# Tuning a minibinder against serine acetyltransferase

The starting design is a 70-residue minibinder that lays two helices across a largely helical patch of a serine acetyltransferase from the Terrabacteria group.

Starting design: GPEKERLLAILEDEKMRLARQAMRVADRLIPAQDGGENNPEVQRDYELAERLVPEGEVVAEKIEAVLEAN

Target: MFMVLAYRLLDEENKKLVDADATRYTKWDKTEKLSRAGVVRKALKYKEFRSVILFRLRKGGRLARIFGRLGSLFYPTYKSIELGGEIGGGIYVSHSFSAVYAMAGKNLRIGPGVVVGRVGKYFPHIGDNVYLAANSTVIGNVKIGNNVIVGAGSVVTKDIPDNSVVVGNPARVIREIREDDFTELM

Co-folded model of the target and the binder:
Amino acid sequence: MFMVLAYRLLDEENKKLVDADATRYTKWDKTEKLSRAGVVRKALKYKEFRSVILFRLRKGGRLARIFGRLGSLFYPTYKSIELGGEIGGGIYVSHSFSAVYAMAGKNLRIGPGVVVGRVGKYFPHIGDNVYLAANSTVIGNVKIGNNVIVGAGSVVTKDIPDNSVVVGNPARVIREIREDDFTELM
Amino acid sequence: GPEKERLLAILEDEKMRLARQAMRVADRLIPAQDGGENNPEVQRDYELAERLVPEGEVVAEKIEAVLEAN
Repeated sequence: MFMVLAYRLLDEENKKLVDADATRYTKWDKTEKLSRAGVVRKALKYKEFRSVILFRLRKGGRLARIFGRLGSLFYPTYKSIELGGEIGGGIYVSHSFSAVYAMAGKNLRIGPGVVVGRVGKYFPHIGDNVYLAANSTVIGNVKIGNNVIVGAGSVVTKDIPDNSVVVGNPARVIREIREDDFTELM
Repeated sequence: GPEKERLLAILEDEKMRLARQAMRVADRLIPAQDGGENNPEVQRDYELAERLVPEGEVVAEKIEAVLEAN
């Protein structure tokens, strides 16, 4: 089974990242302990998680990179989710048709149709606990802080401070993060 | 139609043979990842695995072409 092999090919650093990624697919089952079998079961269930695992394989050693590229033979629909740059553990991709090229921290959440585009060789920088909601866009050499919600359909072209909710095109801060927003960020 | 379905089945079989070959190579290479760099058998397995990528891409492209054909 390809996902069993994919998990075995992860080096220790990327295995830690994938284990953190897997926790984003257990939001309502808090009693499940992480194990190799548990992570593989989630990869079999969630196609978006499979795309994340393939991205992490392409960051590994020679054998892992080879098999990260072979993933398109087994799961051709993964072309609808593009990931690039350096992305911390706990990324959650809830749906398809997103392209995210970023230098990002932990617990990034990506809604459907999200575009994060680099300019030349420069990726946008995104902090920890950021939610990019449906059809949002981040363009250019921008820095998004920690604990940020980018509202659906918003276009980010300037830096966003920590603890912000932004909406619009161009995106503007409409309020600070509240305690009840952390459900969206997790 | 029936002709399209038969061609896709043939191509899918080719894809699965390549996938099984890649998995067998990976099973040999996983225990050798450290310290096998100068071993000729390990290097041949790496070269085989690397050749399987473009072969698989060709098969995948053929499948896409058949799915898009009228």

The binder's first helix covers the target's Leu5, Leu9, Leu63, Phe67, Leu73 and Phe74, with binder Asp27 pairing with target Arg8. The second helix rests on target Leu63, Ile66 and Leu70, with binder Glu50 pairing with target Arg62.

All structures and binding effects here are computed, not measured. Every mutation is made in the binder, and each mutant is compared with its parent, the best design so far.

## Mutant 1

Glutamine 43 to glutamate and alanine 49 to glutamine alter the second helix, where Gln43 grazes target Arg62 and Ala49 rests on target Ile66. How is the bound state affected?

It is predicted to be destabilised, so the parent stays. No reliable pose emerges, but a longer, polar side chain at 49 may fit poorly against the hydrophobic isoleucine.

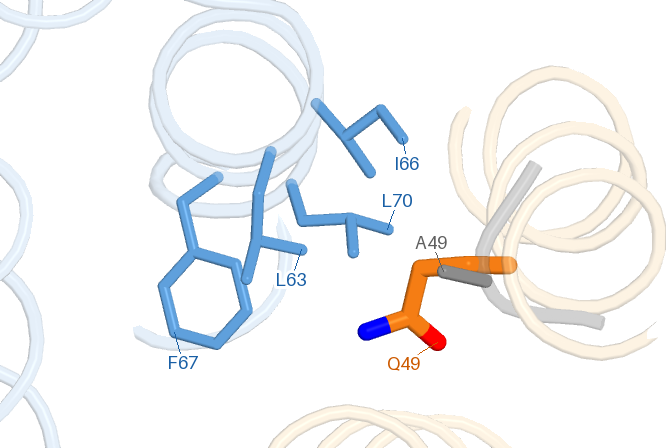
Alanine 49 to glutamine near target Ile66 and Leu70, with the old side chain gray, the new one orange and target residues blue. Throughout, dashed lines are the polar contacts of just the one model drawn; the discussion ignores those that don't recur across predictions.

## Mutant 2

In the first helix, alanine 22 to valine and alanine 26 to tyrosine replace residues touching target Phe67; Ala26 also meets target Leu5. Does this mutant outperform the parent?

No, it is predicted to underperform and is set aside. Its placement is uncertain, though larger side chains could plausibly hold the helix off the target.

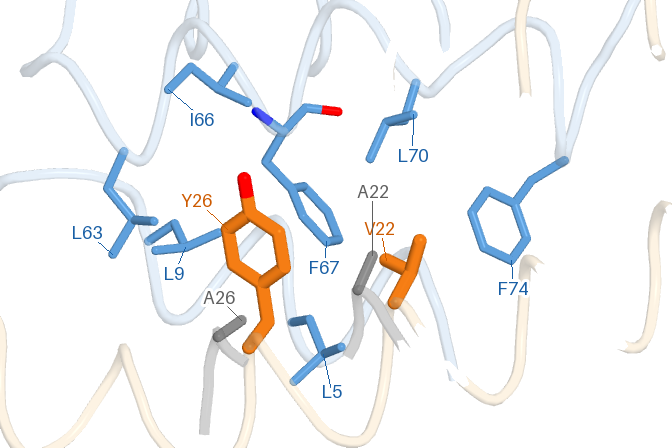
Alanine 22 to valine and alanine 26 to tyrosine near target Leu5, Phe67 and Leu70.

## Mutant 3

Arginine 20 to asparagine changes a first-helix residue with no steady partner, and glutamine 43 to glutamate revisits the light contact with target Arg62. How would the interaction change?

It is predicted to strengthen, and this mutant becomes the parent. Glu43 forms a salt bridge with target Arg62, while Asn20 makes no steady contact. The charge pair is the likelier cause, though it is not tested alone, and it suggests that Gln49 was the liability in mutant 1.

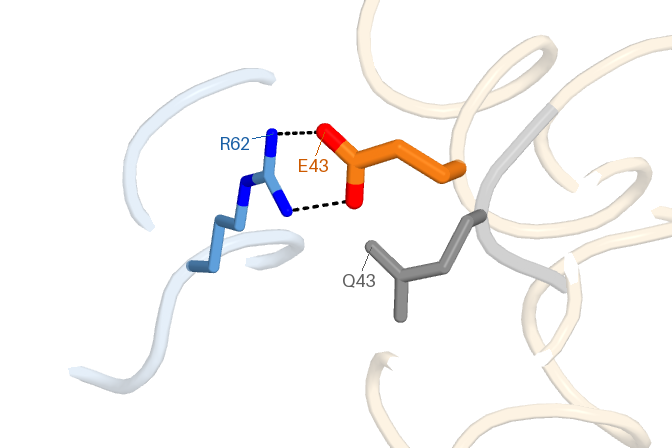
Glutamine 43 to glutamate beside target Arg62.

## Mutant 4

Glutamate 43 to glycine replaces that partner of target Arg62, and leucine 52 to arginine changes a second-helix residue brushing target Leu70. Would skipping this mutant mean missing a better binder?

No, predicted binding declines sharply, and no dependable pose is found. Glycine cannot form the salt bridge and may loosen the helix, while arginine may be unwelcome beside a hydrophobic patch.

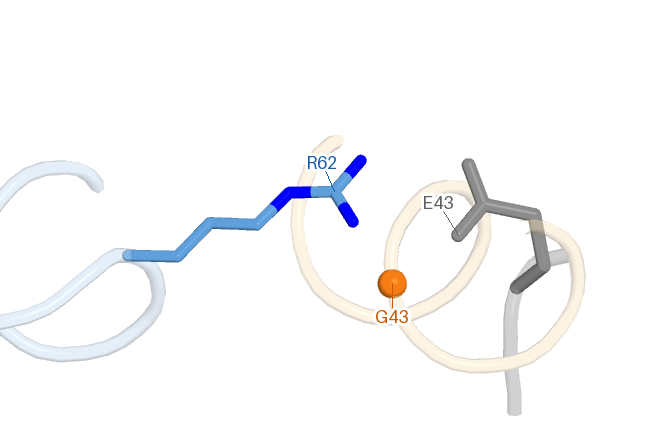
Glutamate 43 to glycine beside target Arg62, with the mutant laid onto the parent's pose.

## Mutant 5

Glutamate 50 to leucine, leucine 52 to alanine and glutamate 57 to arginine all lie in the second helix. Glu50 pairs with target Arg62 and leans on target Ile66, Leu52 grazes target Leu70, and Glu57 pairs with target Arg69. What happens to the bound state?

It is predicted to be greatly destabilised. The binder cannot be placed reliably, but losing the acids that face the target's arginines is a likely cause, perhaps compounded by repulsion from the new Arg57.

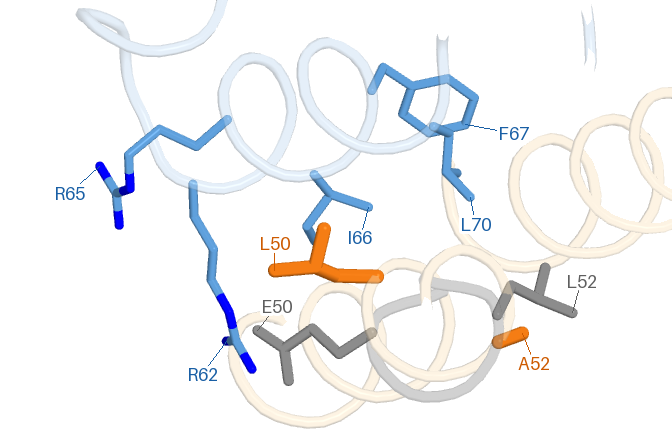
Glutamate 50 to leucine and leucine 52 to alanine, laid onto the parent's pose near target Arg62, Ile66 and Leu70.

## Mutant 6

This mutant combines lysine 15 to glutamate, methionine 23 to isoleucine and glycine 56 to alanine. In the first helix, Lys15 touches target Leu73, and Met23 target Leu5 and Phe74; in the second, Gly56 skims target Ser72 and Leu73. Does it outperform the parent?

No, it is predicted to underperform. Glu15 and binder Leu18 move to target Phe74, Ile23 meets target Met1 and Leu5, and Ala56 meets target Leu73 and Phe74. Branched isoleucine loses methionine's contact with the phenylalanine, which may contribute.

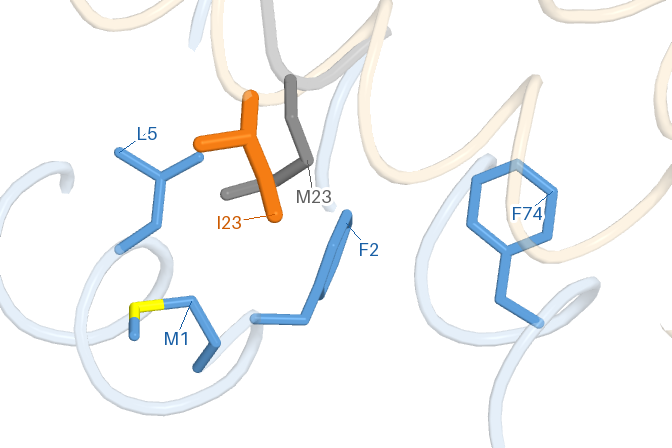
Methionine 23 to isoleucine among target Met1, Phe2, Leu5 and Phe74.

## Mutant 7

Leucine 18 to tyrosine, alanine 22 to phenylalanine and glutamate 50 to tryptophan introduce aromatic rings. Leu18 touches target Leu73, Ala22 target Phe67, and Glu50 target Arg62 and Ile66. How would the interaction respond?

It is expected to weaken greatly, with no trustworthy pose. The rings may overcrowd the interface, and tryptophan cannot replace the charge of Glu50.

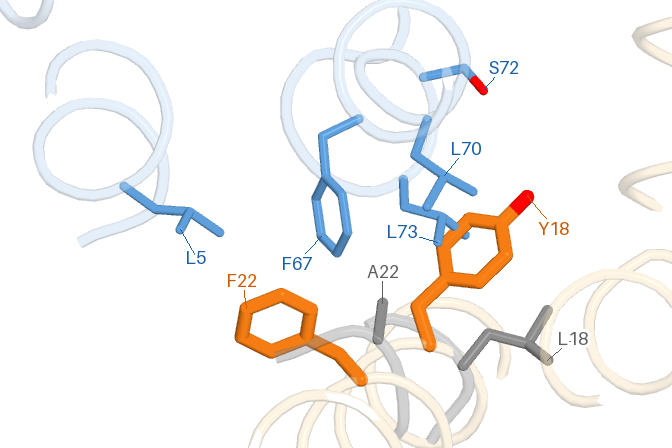
Leucine 18 to tyrosine and alanine 22 to phenylalanine, laid onto the parent's pose near target Phe67, Leu70 and Leu73.

## Mutant 8

Lysine 15 to serine changes a residue lying against target Leu73, and glutamate 50 to leucine changes the partner of target Arg62 and Ile66. Would leaving this pair out cost us a better binder?

No, predicted binding falls steeply, and the pose is unresolved. Leucine could suit the target's isoleucine but offers its arginine no charge. Every mutant lacking Glu50 so far fares badly, although the shorter Ser15 may share the blame.

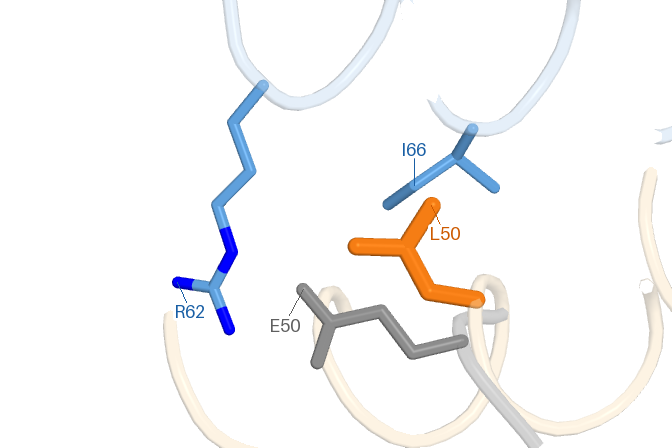
Glutamate 50 to leucine, laid onto the parent's pose beside target Arg62 and Ile66.

## Mutant 9

Alanine 26 to isoleucine and alanine 49 to methionine enlarge a residue on each helix. Ala26 touches target Leu5 and Phe67, and Ala49 target Ile66. How would you characterise the effect on the bound state?

It is predicted to be destabilised. Ile26 keeps only target Phe67, while Met49 adds target Leu70. Binder Ala22 loses target Phe67, binder Ile30 loses target Leu9, and binder Glu50 switches from target Arg62 to Arg69. The added bulk seems to disturb neighbouring contacts.

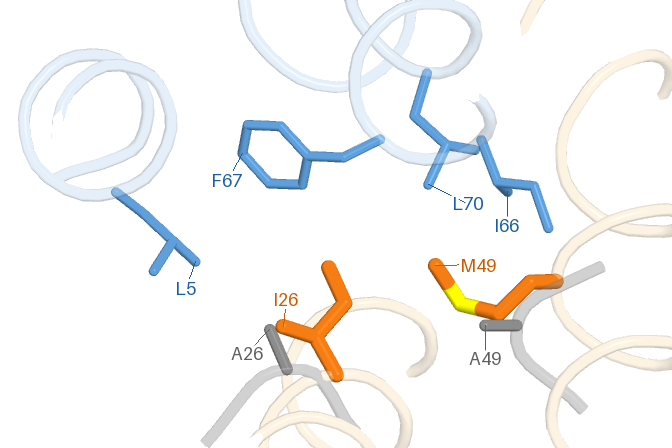
Alanine 26 to isoleucine and alanine 49 to methionine against target Leu5, Ile66, Phe67 and Leu70.

## Mutant 10

Alanine 49 to threonine and glutamate 50 to aspartate alter neighbours resting on target Ile66, with Glu50 also bridging to target Arg62. Is it fair to say this mutant beats the parent?

No, it is predicted to underperform by a wide margin. Thr49 still touches target Ile66 and Asp50 still pairs with target Arg62, so the contacts do not explain the loss. Both new residues favour helices less, which might matter.

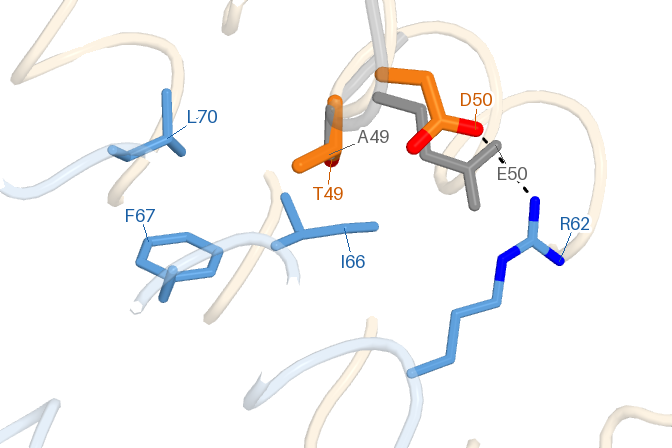
Alanine 49 to threonine and glutamate 50 to aspartate near target Arg62 and Ile66.

## Mutant 11

Glutamate 61 to arginine and glutamate 64 to serine lie late in the second helix, opposite a target loop. Glu61 pairs with target Lys79, and Glu64 brushes target Pro76 and Lys79. How would they change the interaction?

They are predicted to leave it about the same, so the parent stays. Neither new residue holds a steady contact, while binder Ile30 gains one with target Arg8. The loop salt bridge appears dispensable, perhaps because water competes for it.

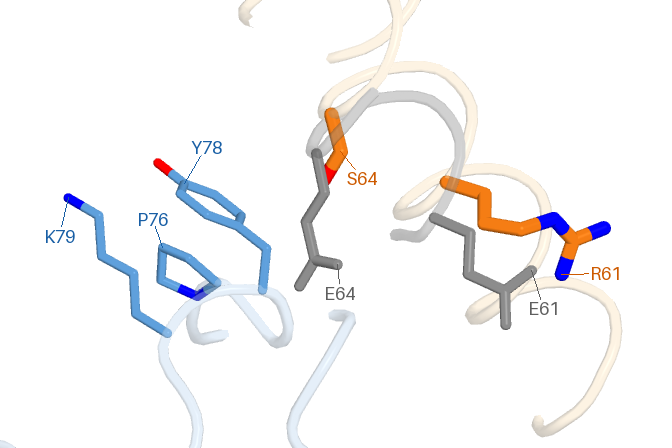
Glutamate 61 to arginine and glutamate 64 to serine near target Pro76, Tyr78 and Lys79.

## Mutant 12

Glutamate 64 to glutamine, on its own, neutralises the residue skimming target Pro76 and Lys79. Would omitting it mean overlooking a better binder?

No, it is predicted to bind about as well and is not carried forward. Gln64 only grazes target Thr77, suggesting that charge matters little here.

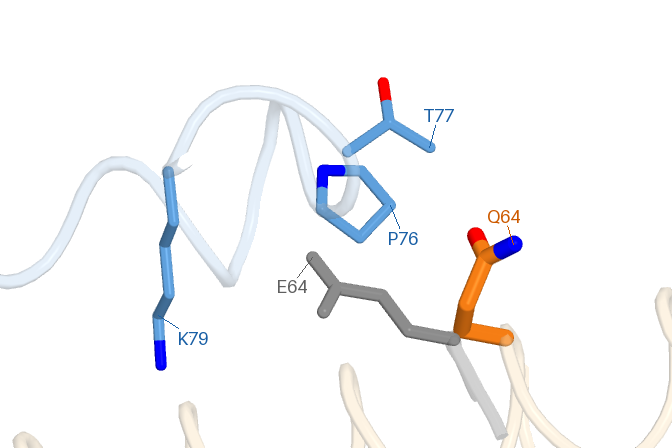
Glutamate 64 to glutamine near target Pro76, Thr77 and Lys79.

## Mutant 13

Glycine 35 to alanine, in the binder's first helix, and lysine 62 to arginine, in its second, change residues with no steady target contact. What is the impact on the bound state?

It is predicted to be stabilised, and both mutations pass into the parent. Neither new residue engages the target, so contacts offer no explanation. Alanine may stiffen the helix where glycine leaves it flexible.

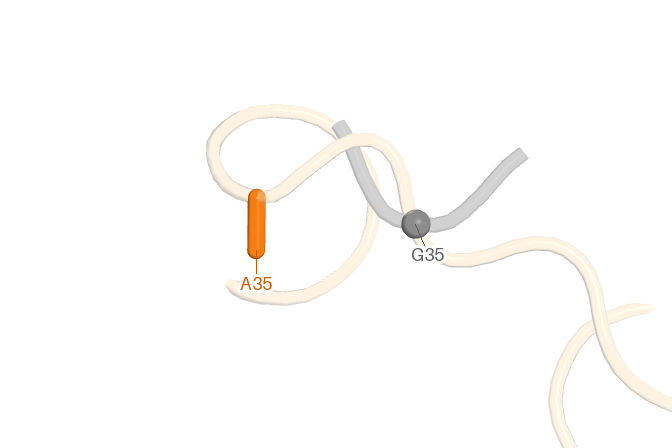
Glycine 35 to alanine, with the old binder laid onto the new pose and no target residue close enough to draw.

## Mutant 14

Isoleucine 30 to valine trims a first-helix side chain that sits against target Leu5 and Leu9 in the parent. Does this mutant outperform it?

Yes, it is predicted to bind better and becomes the parent. Val30 lies against target Arg8 instead. The gain belongs to this lone mutation, though its cause is less certain: a smaller hydrophobic group may let the helix settle more comfortably.

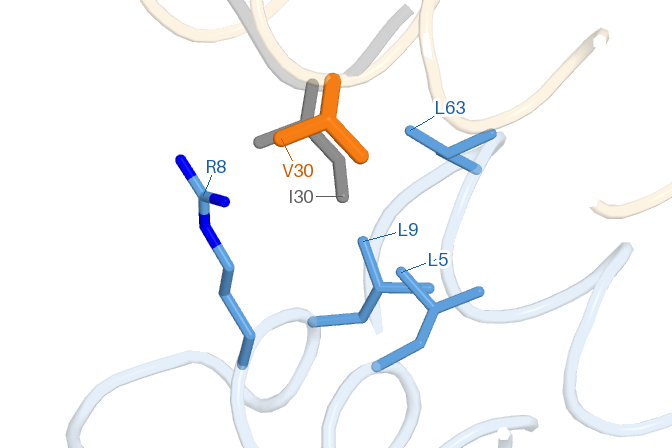
Isoleucine 30 to valine among target Leu5, Arg8, Leu9 and Leu63.

## Mutant 15

Glutamine 33 to asparagine changes a first-helix contact with target Leu63. In the second helix, proline 54 to alanine replaces a residue without a steady partner, and alanine 60 to phenylalanine one that grazes target Ser72. What would happen to the interaction?

It is predicted to strengthen, and all three mutations are kept. The pose shifts, with Phe60 nestling against target Leu73, Pro76 and Tyr78, Asn33 retaining target Leu63, and Ala54 brushing target Arg69. Binder Lys15 gains a hydrogen bond to the backbone of target Leu73, and binder Met16 and Ala19 gain packing, while binder Leu18, Ala22 and Met23 lose some.

The ring plausibly extends the hydrophobic interface onto the loop, and removing proline may regularise the helix, but these effects cannot be separated.

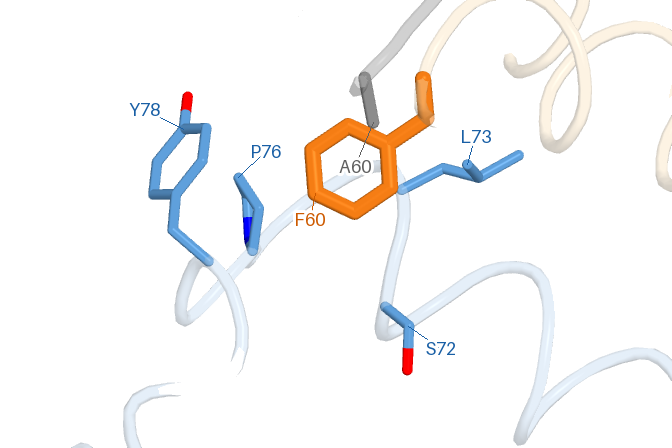
Alanine 60 to phenylalanine beside target Ser72, Leu73, Pro76 and Tyr78.

## Mutant 16

Leucine 29 to valine shortens a first-helix residue touching target Leu63, and glutamate 57 to lysine changes the salt-bridge partner of target Arg69. Would dropping this mutant mean missing a better binder?

No, predicted binding declines greatly. Val29 keeps its contact, but Lys57 has no steady partner. Binder Lys15 loses its hydrogen bond, binder Met16 leaves target Phe74, and binder Met23 trades target Phe2 for Leu5. As in mutant 5, a positive charge facing target Arg69 is a likely culprit.

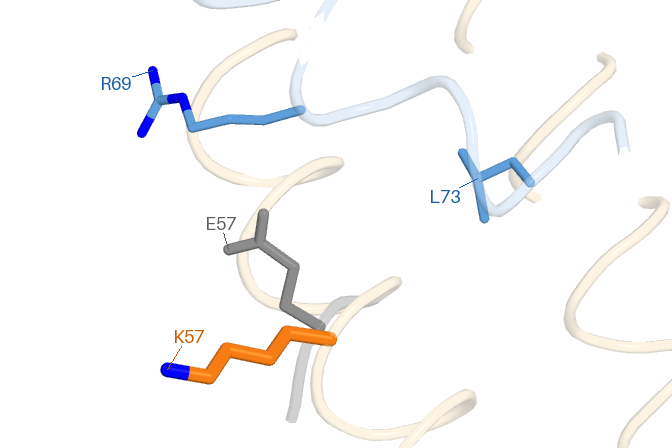
Glutamate 57 to lysine near target Arg69 and Leu73.

## Mutant 17

Alanine 19 to leucine, asparagine 20 to leucine and alanine 26 to isoleucine make the first helix more hydrophobic. Ala19 touches target Leu73 and Phe74, Asn20 skims target Phe74, and Ala26 meets target Phe67. How does the bound state fare?

It is predicted to be destabilised, so the parent stays. Leu19 adds target Leu70, Ile26 adds target Leu63 and Ile66, and Leu20 has no steady contact. However, binder Lys15 and Met16 release target Leu73 and Phe74, suggesting that the larger side chains prop that stretch of helix away.

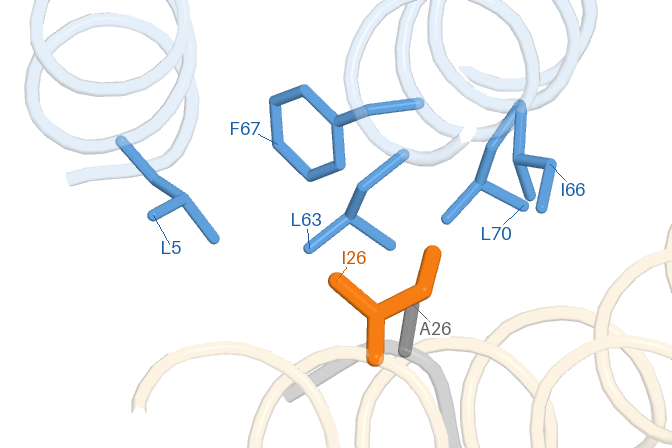
Alanine 26 to isoleucine near target Leu63, Ile66 and Phe67.

## What this target wants

The best design is mutant 15, predicted to bind far better than the start and modelled with a confident interface. It carries the new binder residues Asn20, Val30, Asn33, Ala35, Glu43, Ala54, Phe60 and Arg62.

Final design: GPEKERLLAILEDEKMRLANQAMRVADRLVPANDAGENNPEVERDYELAERLVAEGEVVFERIEAVLEAN

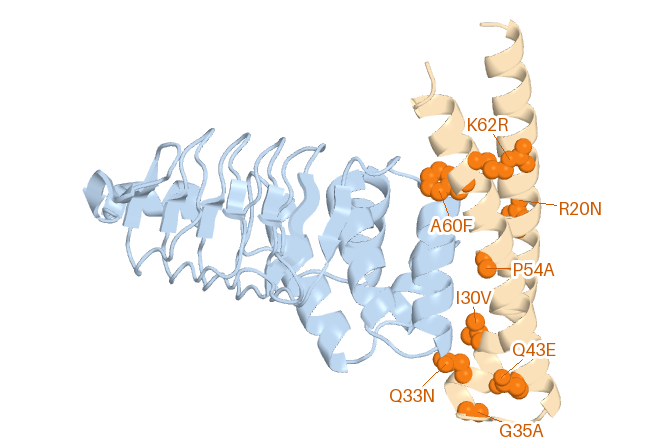
The final complex, with the target pale blue, the binder pale orange and side chains that differ from the start as orange spheres.

The predictions favour a close hydrophobic fit over target Leu63, Ile66, Phe67, Leu70, Leu73 and Phe74. The binder supplies it with small alanines at 19, 22, 26 and 49, surrounded by Met16, Met23, Leu29, Tyr46 and Val53. Valine is preferred to isoleucine at 30, the only gain traced to a single mutation.

They also favour glutamates at binder positions 43 and 50, facing target Arg62, and at 57, facing target Arg69. An aromatic ring at 60, reaching target Pro76 and Tyr78, and helix-friendly alanines at 35 and 54 accompany predicted gains, while 61 and 64 tolerate the changes tried.

The predictions argue against enlarging the four interface alanines, shortening Glu50, or removing or reversing the charges that face the target's arginines, although each of these warnings rests on mutants with several changes.